The target is a transcriptional regulator from the Terrabacteria group.

Target sequence: MRVHSCGGNAIHEEAVKAAREAMLPPDVFSIVSSFFKVLGDETRIRILWALDVRELCVCDLAGVLGMTKSAVSHQLGTLRRAKLVKSRREGKTVFYSLDDEHVKNMLKAGVEHVHE

Starting minibinder: SLSRPERLRRLSRIARNLSILFLAAKEEAGGEEDEEEKRLGREAERALDRLVDAIDAAEESGEPTEAEVRRVARAAREAIRRVRRYFERRRNQ

Modelled complex:
């Protein structure tokens, strides 16, 4: 296929058609956009990263992050509602861990990208 | 007709997506909410908490009962209603 200059108002019809056919439904793009906005919070990234290393309780997370237990607990509630973390009770202690491997992979990719 | 496990998986995806959309909206507000928006937001949070609790309970049993799936479905409808009311208030500001 021969491509003419875009300065002539012509668009590359075959390329445009291929891209249009690969587009996702609008509601999927909206949800994905919101998902990245939720992950685009430094405090949430630090919590999720720490939990990727190992499961931790609220007290240990507060120590790792230099935050109050109340602030960490609030963020964990938010992350649990979004199904990004899960919890289990062991005696009187609640431990948190990542609910989903996809978050781990995205964070790792983000770190790798900023180091390139 | 969907099996009980398939219905539960769909409801869990709805809960995750609803929570993500709600959180994104709360982030965009940036603390500039009036008292009615804050009230509706807290109601939505509580409804989402109840939904997650119901899902966790149904998943813990291994094979969910019809009663458990119906309880999750009711909690999902309530969470959708509360989150929608929050969005409607935010949009009309």
């Amino acid at each position: 296929m021969r491509v003419h200059s875009c300065g002539g108002n012509a668009i590359h019809e075959e390329a445009v058609k291929a891209a249009r056919e690969a587009m996702l439904p609008p509601d999927v793009f909206s949800i994905v956009s919101s998902f990245f906005k939720v992950l685009g919070d430094e405090t949430r990234i630090r919590i999720l990263w720490a939990l990727d290393v190992r499961e931790l309780c609220v007290c240990d997370l507060a120590g790792v992050l230099g935050m109050t237990k109340s602030a960490v607990s609030h963020q964990l509630g938010t992350l649990r509602r979004a199904k990004l973390v899960k919890s289990r009770r062991e005696g009187k202690t609640v431990f948190y861990s990542l609910d989903d491997e996809h978050v781990k992979n995205m964070l790792k990719a983000g770190v790798e990208h900023v180091h390139e | 007709s969907l099996s009980r496990p398939e219905r539960l998986r769909r409801l869990s995806r709805i809960a995750r997506n609803l929570s993500i959309l709600f959180l994104a909206a709360k982030e965009e507000a940036g603390g500039e909410e009036d008292e009615e928006e804050k009230r509706l937001g807290r109601e939505a949070e509580r409804a989402l908490d109840r939904l997650v609790d119901a899902i966790d309970a149904a998943e813990e049993s291994g094979e969910p009962t019809e009663a458990e799936v119906r309880r999750v479905a009711r909690a999902a409808r309530e969470a959708i209603r509360r989150v929608r009311r929050y969005f409607e208030r935010r949009r009309n500001q």

All structures and binding effects described here are computed predictions, not experimental measurements.

What does I20F, in the binder's helix 1, do? Computed binding stays about level, so the starting design remains the running best. Isoleucine rests against the target's S34 and F35, and the larger ring also reaches A82 and L84. That wider coverage brings no clear gain here.

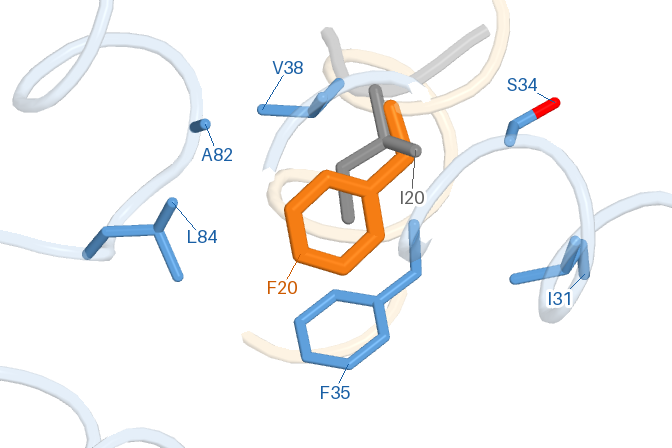
I20F beside target S34, F35, A82 and L84, with the old side chain gray, the new one orange and target residues blue. Dashes in these pictures mark polar contacts in a single prediction; the text goes by what most predictions agree on, which may be fewer bonds.

How do L23G in helix 1 and V52K in helix 2 fare together? The variant scores far below the start. L23 meets target V38 and T78, and V52 meets target R80 and R81, but the altered binder cannot be placed reliably. Removing a nonpolar side chain and putting positive charge beside arginines could each contribute.

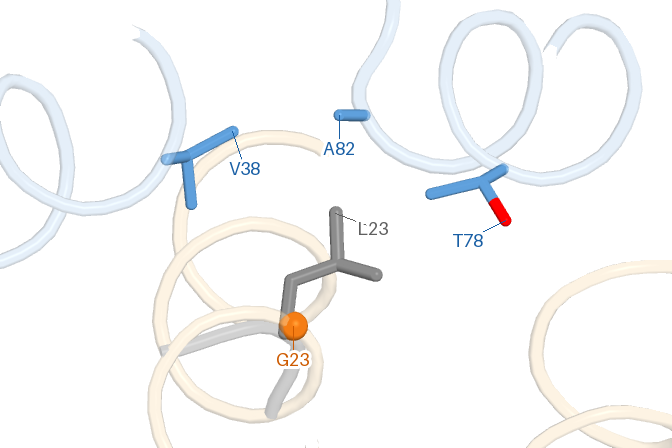
L23G, overlaid on the earlier design's pose, near target V38, T78 and A82.

What follows from A24K, E27K, E28D and E45R? Computed binding goes down sharply. Beforehand, A24 touches target S34, E27 forms a salt bridge with target R44, and E45 grazes target R81. Afterwards no dependable pose emerges, perhaps because the added positive charges face an already basic surface.

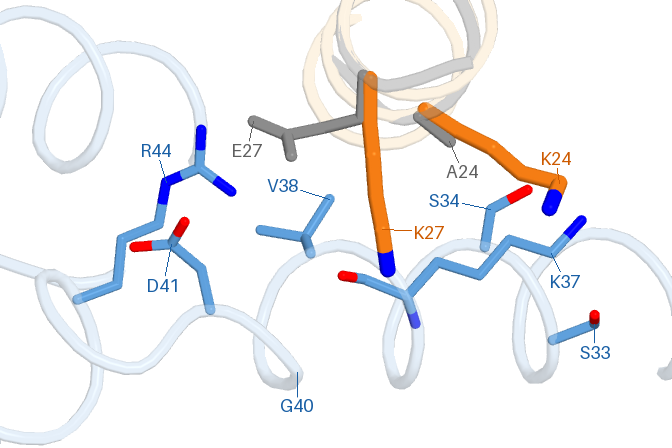
E27K and A24K, superimposed on the earlier pose, with target S34, K37, D41 and R44.

Does L23I make a difference? It is expected to help greatly, and the variant becomes the running best. Both isomers lie against target V38 and T78, so the contacts alone do not explain the gain. Isoleucine branches closer to the backbone and may fit this patch more snugly.

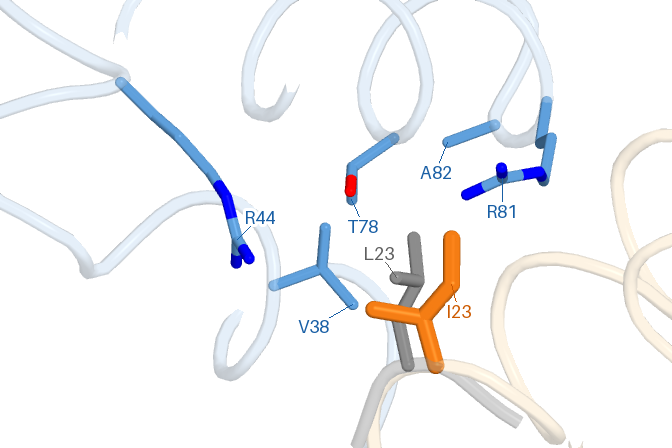
L23I among target V38, R44, T78, R81 and A82.

With I23 in place, what does D53L do in helix 2? It is predicted to be damaging. Aspartate forms a salt bridge with target R80, which leucine only brushes. Binder V52 gains contact with target R81, but that apparently cannot replace the charge pair.

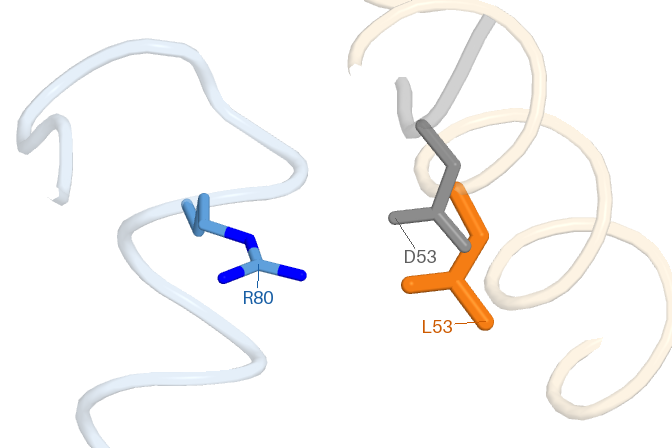
D53L next to target R80.

What about A24L in helix 1? It is predicted to be tolerated, scoring about level with the running best, and is not kept. Alanine touches target S34, while leucine extends to K37 and V38 as well. There seems to be room here, with little reward for filling it.

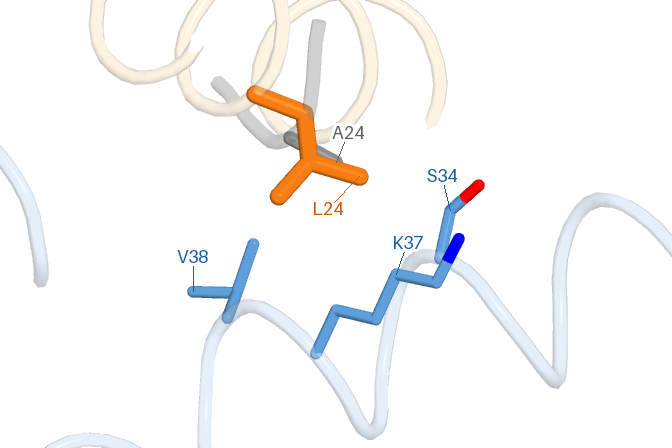
A24L with target S34, K37 and V38.

How does a variant with L21M, I23N, E27Y and E59Q compare? It scores far below the running best and has no trustworthy pose. The original residues meet target I31 (L21), V38 and T78 (I23), R44 (E27) and, faintly, K83 (E59). A polar amide in place of I23 and the loss of the acid facing R44 are plausible causes, though neither is isolated.

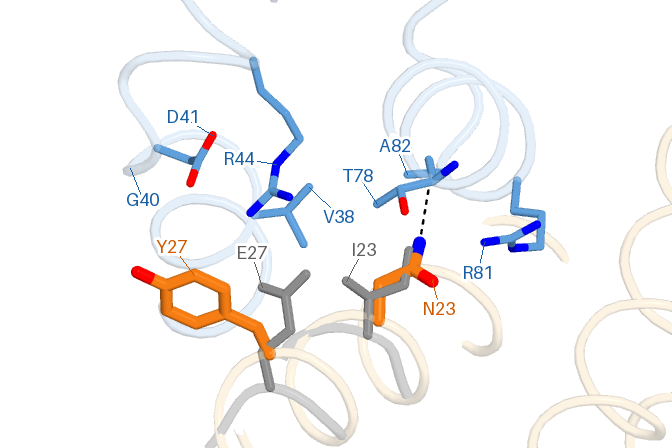
I23N and E27Y near target V38, D41, R44 and T78.

What happens with I20Y and V52S? Computed binding goes down. Tyrosine retains the contacts I20 now has with target S34, F35 and A82, whereas serine only skims target R80 and R81, giving up valine's packing against R80. Either that loss or the cost of burying tyrosine's hydroxyl could be responsible.

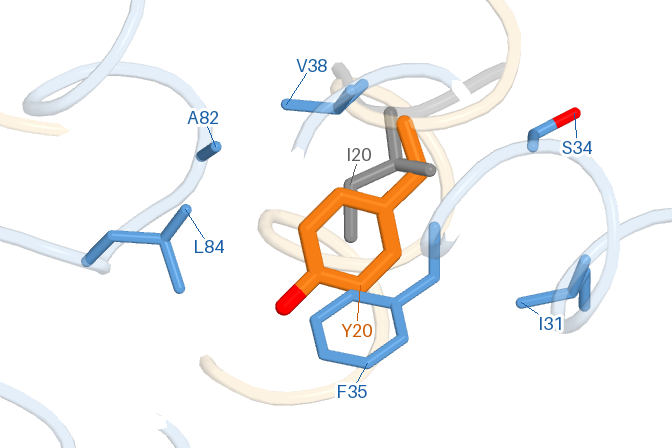
I20Y beside target S34, F35, A82 and L84.

And if A15T accompanies I20F? The pair is predicted to be advantageous, giving a new running best. F20 adds target L84 to S34, F35 and A82, while T15 lightly touches target K83 as well as R81. Binder S19 shifts its packing from target R81 to A82, and binder A24 reaches target K37. Since I20F alone is neutral in the starting design, the gain may depend on T15 or on having I23 present.

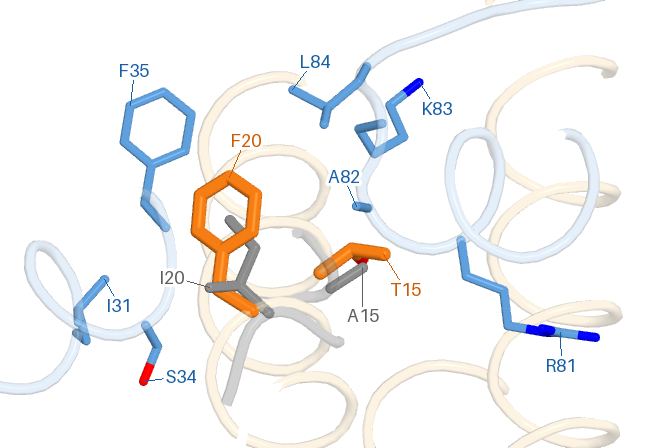
I20F and A15T with target F35, R81, A82, K83 and L84.

What is the effect of S3T, in a loop, with E78R, in helix 3? Computed binding is essentially unchanged, and the running best stands. Neither binder position has a lasting contact with the target before or after, which fits the result.

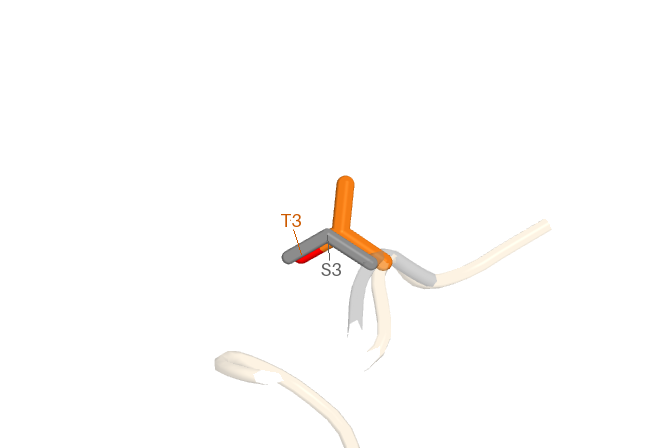
S3T, with no target residue near enough to be drawn.

How does E27R fare by itself? It is expected to hurt. Glutamate pairs with target R44, whereas arginine hydrogen-bonds to the backbone of target K37 and G40. Those bonds seem a poor exchange for a salt bridge, especially with positive charge now near R44.

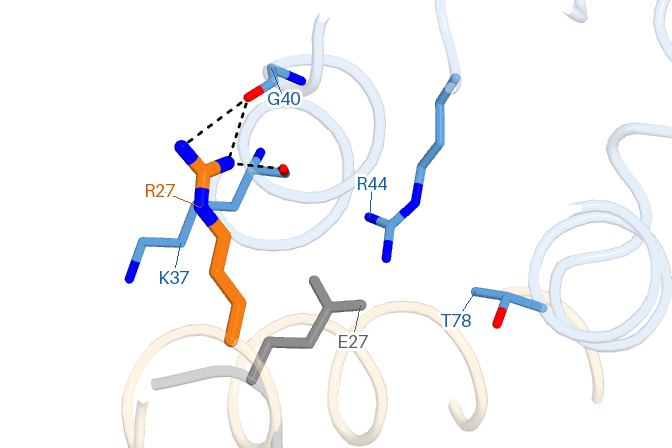
E27R among target K37, G40, R44 and T78.

What does N17R do in helix 1? This variant scores below the running best. Both side chains lean on target I31, which offers arginine no charge partner, and binder S19 loses its packing against target A82. The longer residue may disturb how the helix sits.

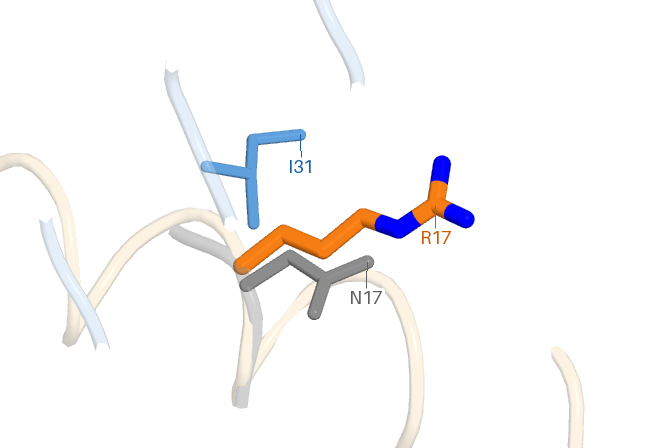
N17R next to target I31.

Where do S12G, E27R, E28P and D53E lead? Computed binding falls steeply. The salt bridges from binder E27, E28 and D53 to target R44, K37 and R80, respectively, all disappear, while position 12 still just grazes target K83. Glycine and proline may also destabilize helix 1, so no single change can be blamed.

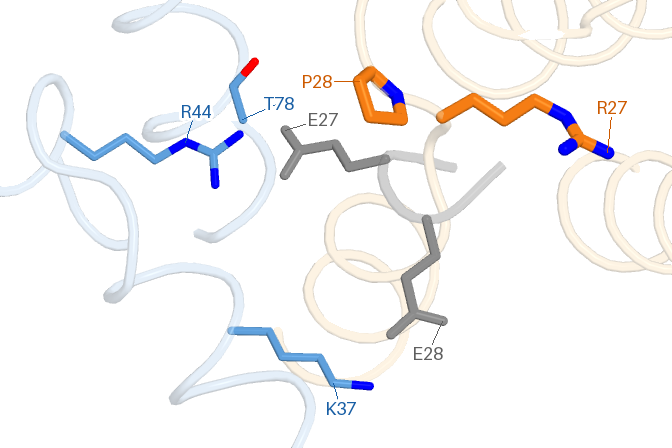
E27R and E28P with target K37, R44 and T78.

What comes of S3T, S12T, S19G and E27D? The variant scores above the running best and replaces it. D27 keeps the salt bridge to target R44 with a shorter side chain, T3 has no stable contact, and T12, like serine, only brushes target K83. G19 gives up serine's hydrogen bond to the target's R81 backbone and its packing against A82, and binder E28 stops packing against target K37. These contacts do not explain the gain, though glycine might let the helix settle closer.

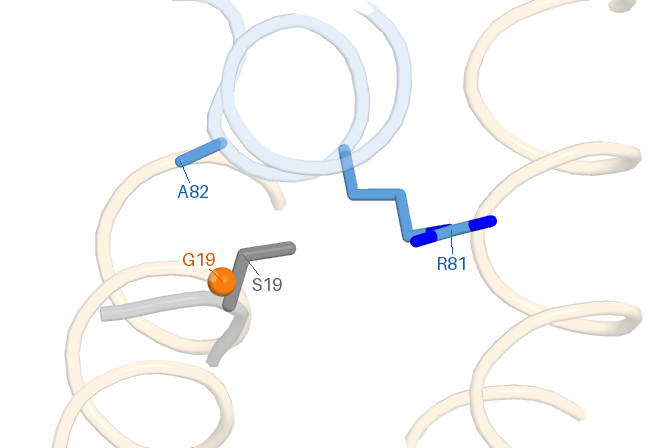
S19G beside target R81 and A82.

How about T12G, R16K, L48I and D53E? Together they are predicted to be very damaging. Position 16 trades packing on target K83 for a salt bridge with target D100, while positions 12 and 48 keep their partners. E53 loses the bridge to target R80, and binder D49 and V52 no longer pack against target R81. Preserving charge may not suffice when side-chain geometry shifts.

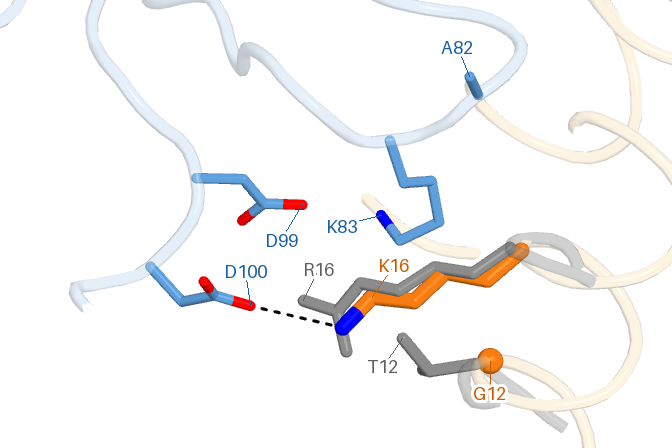
R16K and T12G near target A82, K83, D99 and D100.

What results from T15Q, E33L, E43A and F87L? The combination is expected to hurt. Where threonine makes only glancing contact, Q15 hydrogen-bonds to the target's R81 backbone and rests on K83, but binder V52 loses its packing with R81. The other changes lack steady target contacts and might act through the binder's fold, so the cause is unclear.

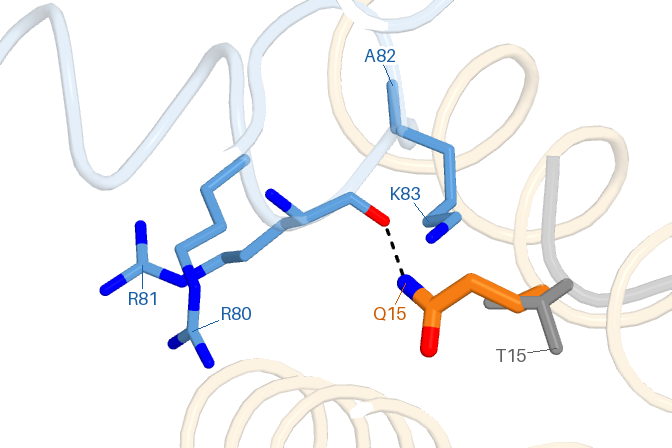
T15Q with target R80, R81, A82 and K83.

How does the binder respond to F20A, L21Y, L48K and E59P? Computed binding drops a long way, and the pose becomes uncertain. Alanine removes the ring covering target S34, F35, A82 and L84, and lysine puts positive charge where L48 meets target R81. Tyrosine adds bulk by target I31, and proline may distort helix 2. Any of these could contribute.

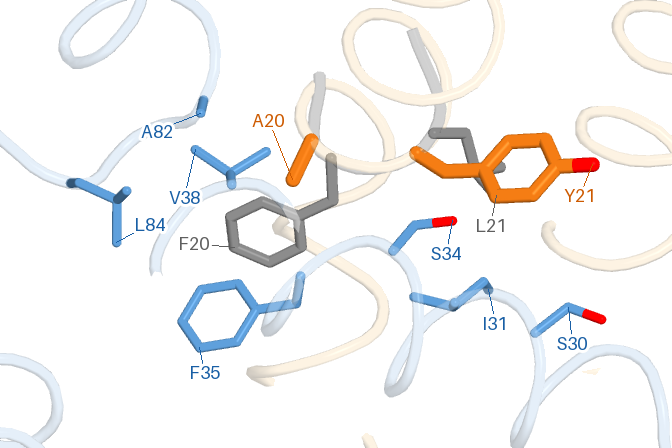
F20A and L21Y among target I31, S34, F35, A82 and L84.

What do F20K, I23M, L48Q and V52W do? The variant scores far below the running best, with no reliable placement on the target. Each change replaces a packing residue: F20 by target F35, I23 by target V38, and L48 and V52 by target R81. Added charge or polarity at 20 and 48, and altered shape at 23 and 52, probably spoil the fit.

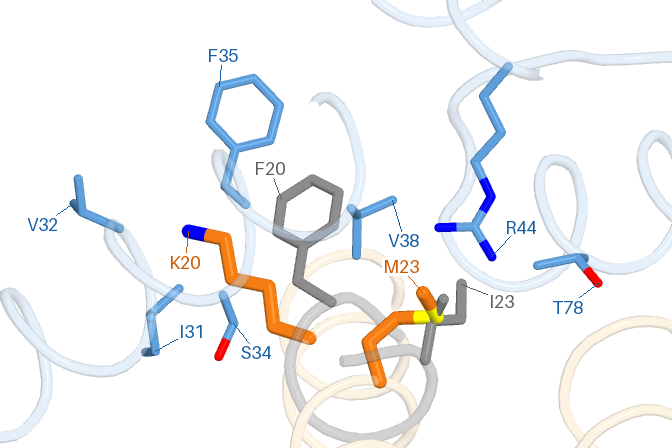
F20K and I23M, overlaid on the earlier pose, with target S34, F35, V38 and T78.

The best design overall carries S3T, S12T, A15T, S19G, I20F, L23I and E27D, and scores far above the start with a confidently predicted interface.

Its sequence: SLTRPERLRRLTRITRNLGFLFIAAKDEAGGEEDEEEKRLGREAERALDRLVDAIDAAEESGEPTEAEVRRVARAAREAIRRVRRYFERRRNQ

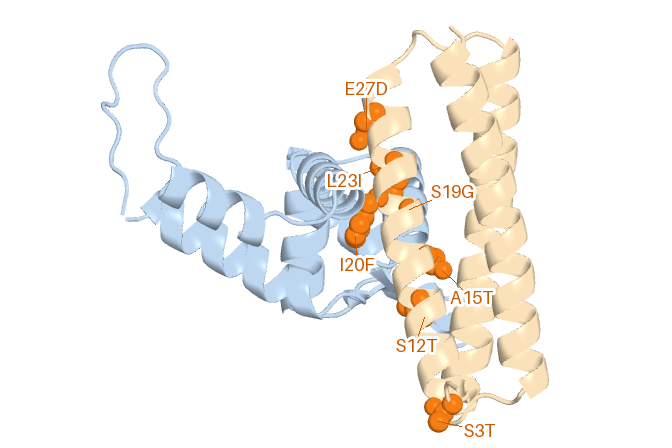
The whole final complex, with the target pale blue, the binder pale orange and side chains that differ from the start as orange spheres.

Against this target, the predictions favor a nonpolar center flanked by acids. On binder helix 1, isoleucine at 23, facing target V38 and T78, is the only gain traced to a single change. Phenylalanine at 20 covers target S34, F35, A82 and L84, although isoleucine also serves. Binder N17 and L21 meet target I31, binder R16 lies on target K83, and position 24 accepts alanine or leucine. On helix 2, nonpolar L48 and V52 rest against target R81, with V52 also reaching R80 and K83.

Around that center, the modelled interface pairs binder acids with target bases: aspartate or glutamate at 27 with R44, D49 with R81, D53 with R80, and D56 with R80 and K83. The predictions disfavor arginine at binder positions 17 and 27 and leucine at 53. Less certainly, because the changes come in groups, they also disfavor glutamate at 53, small or polar replacements at 20, 23, 48 and 52, and proline within the interface helices.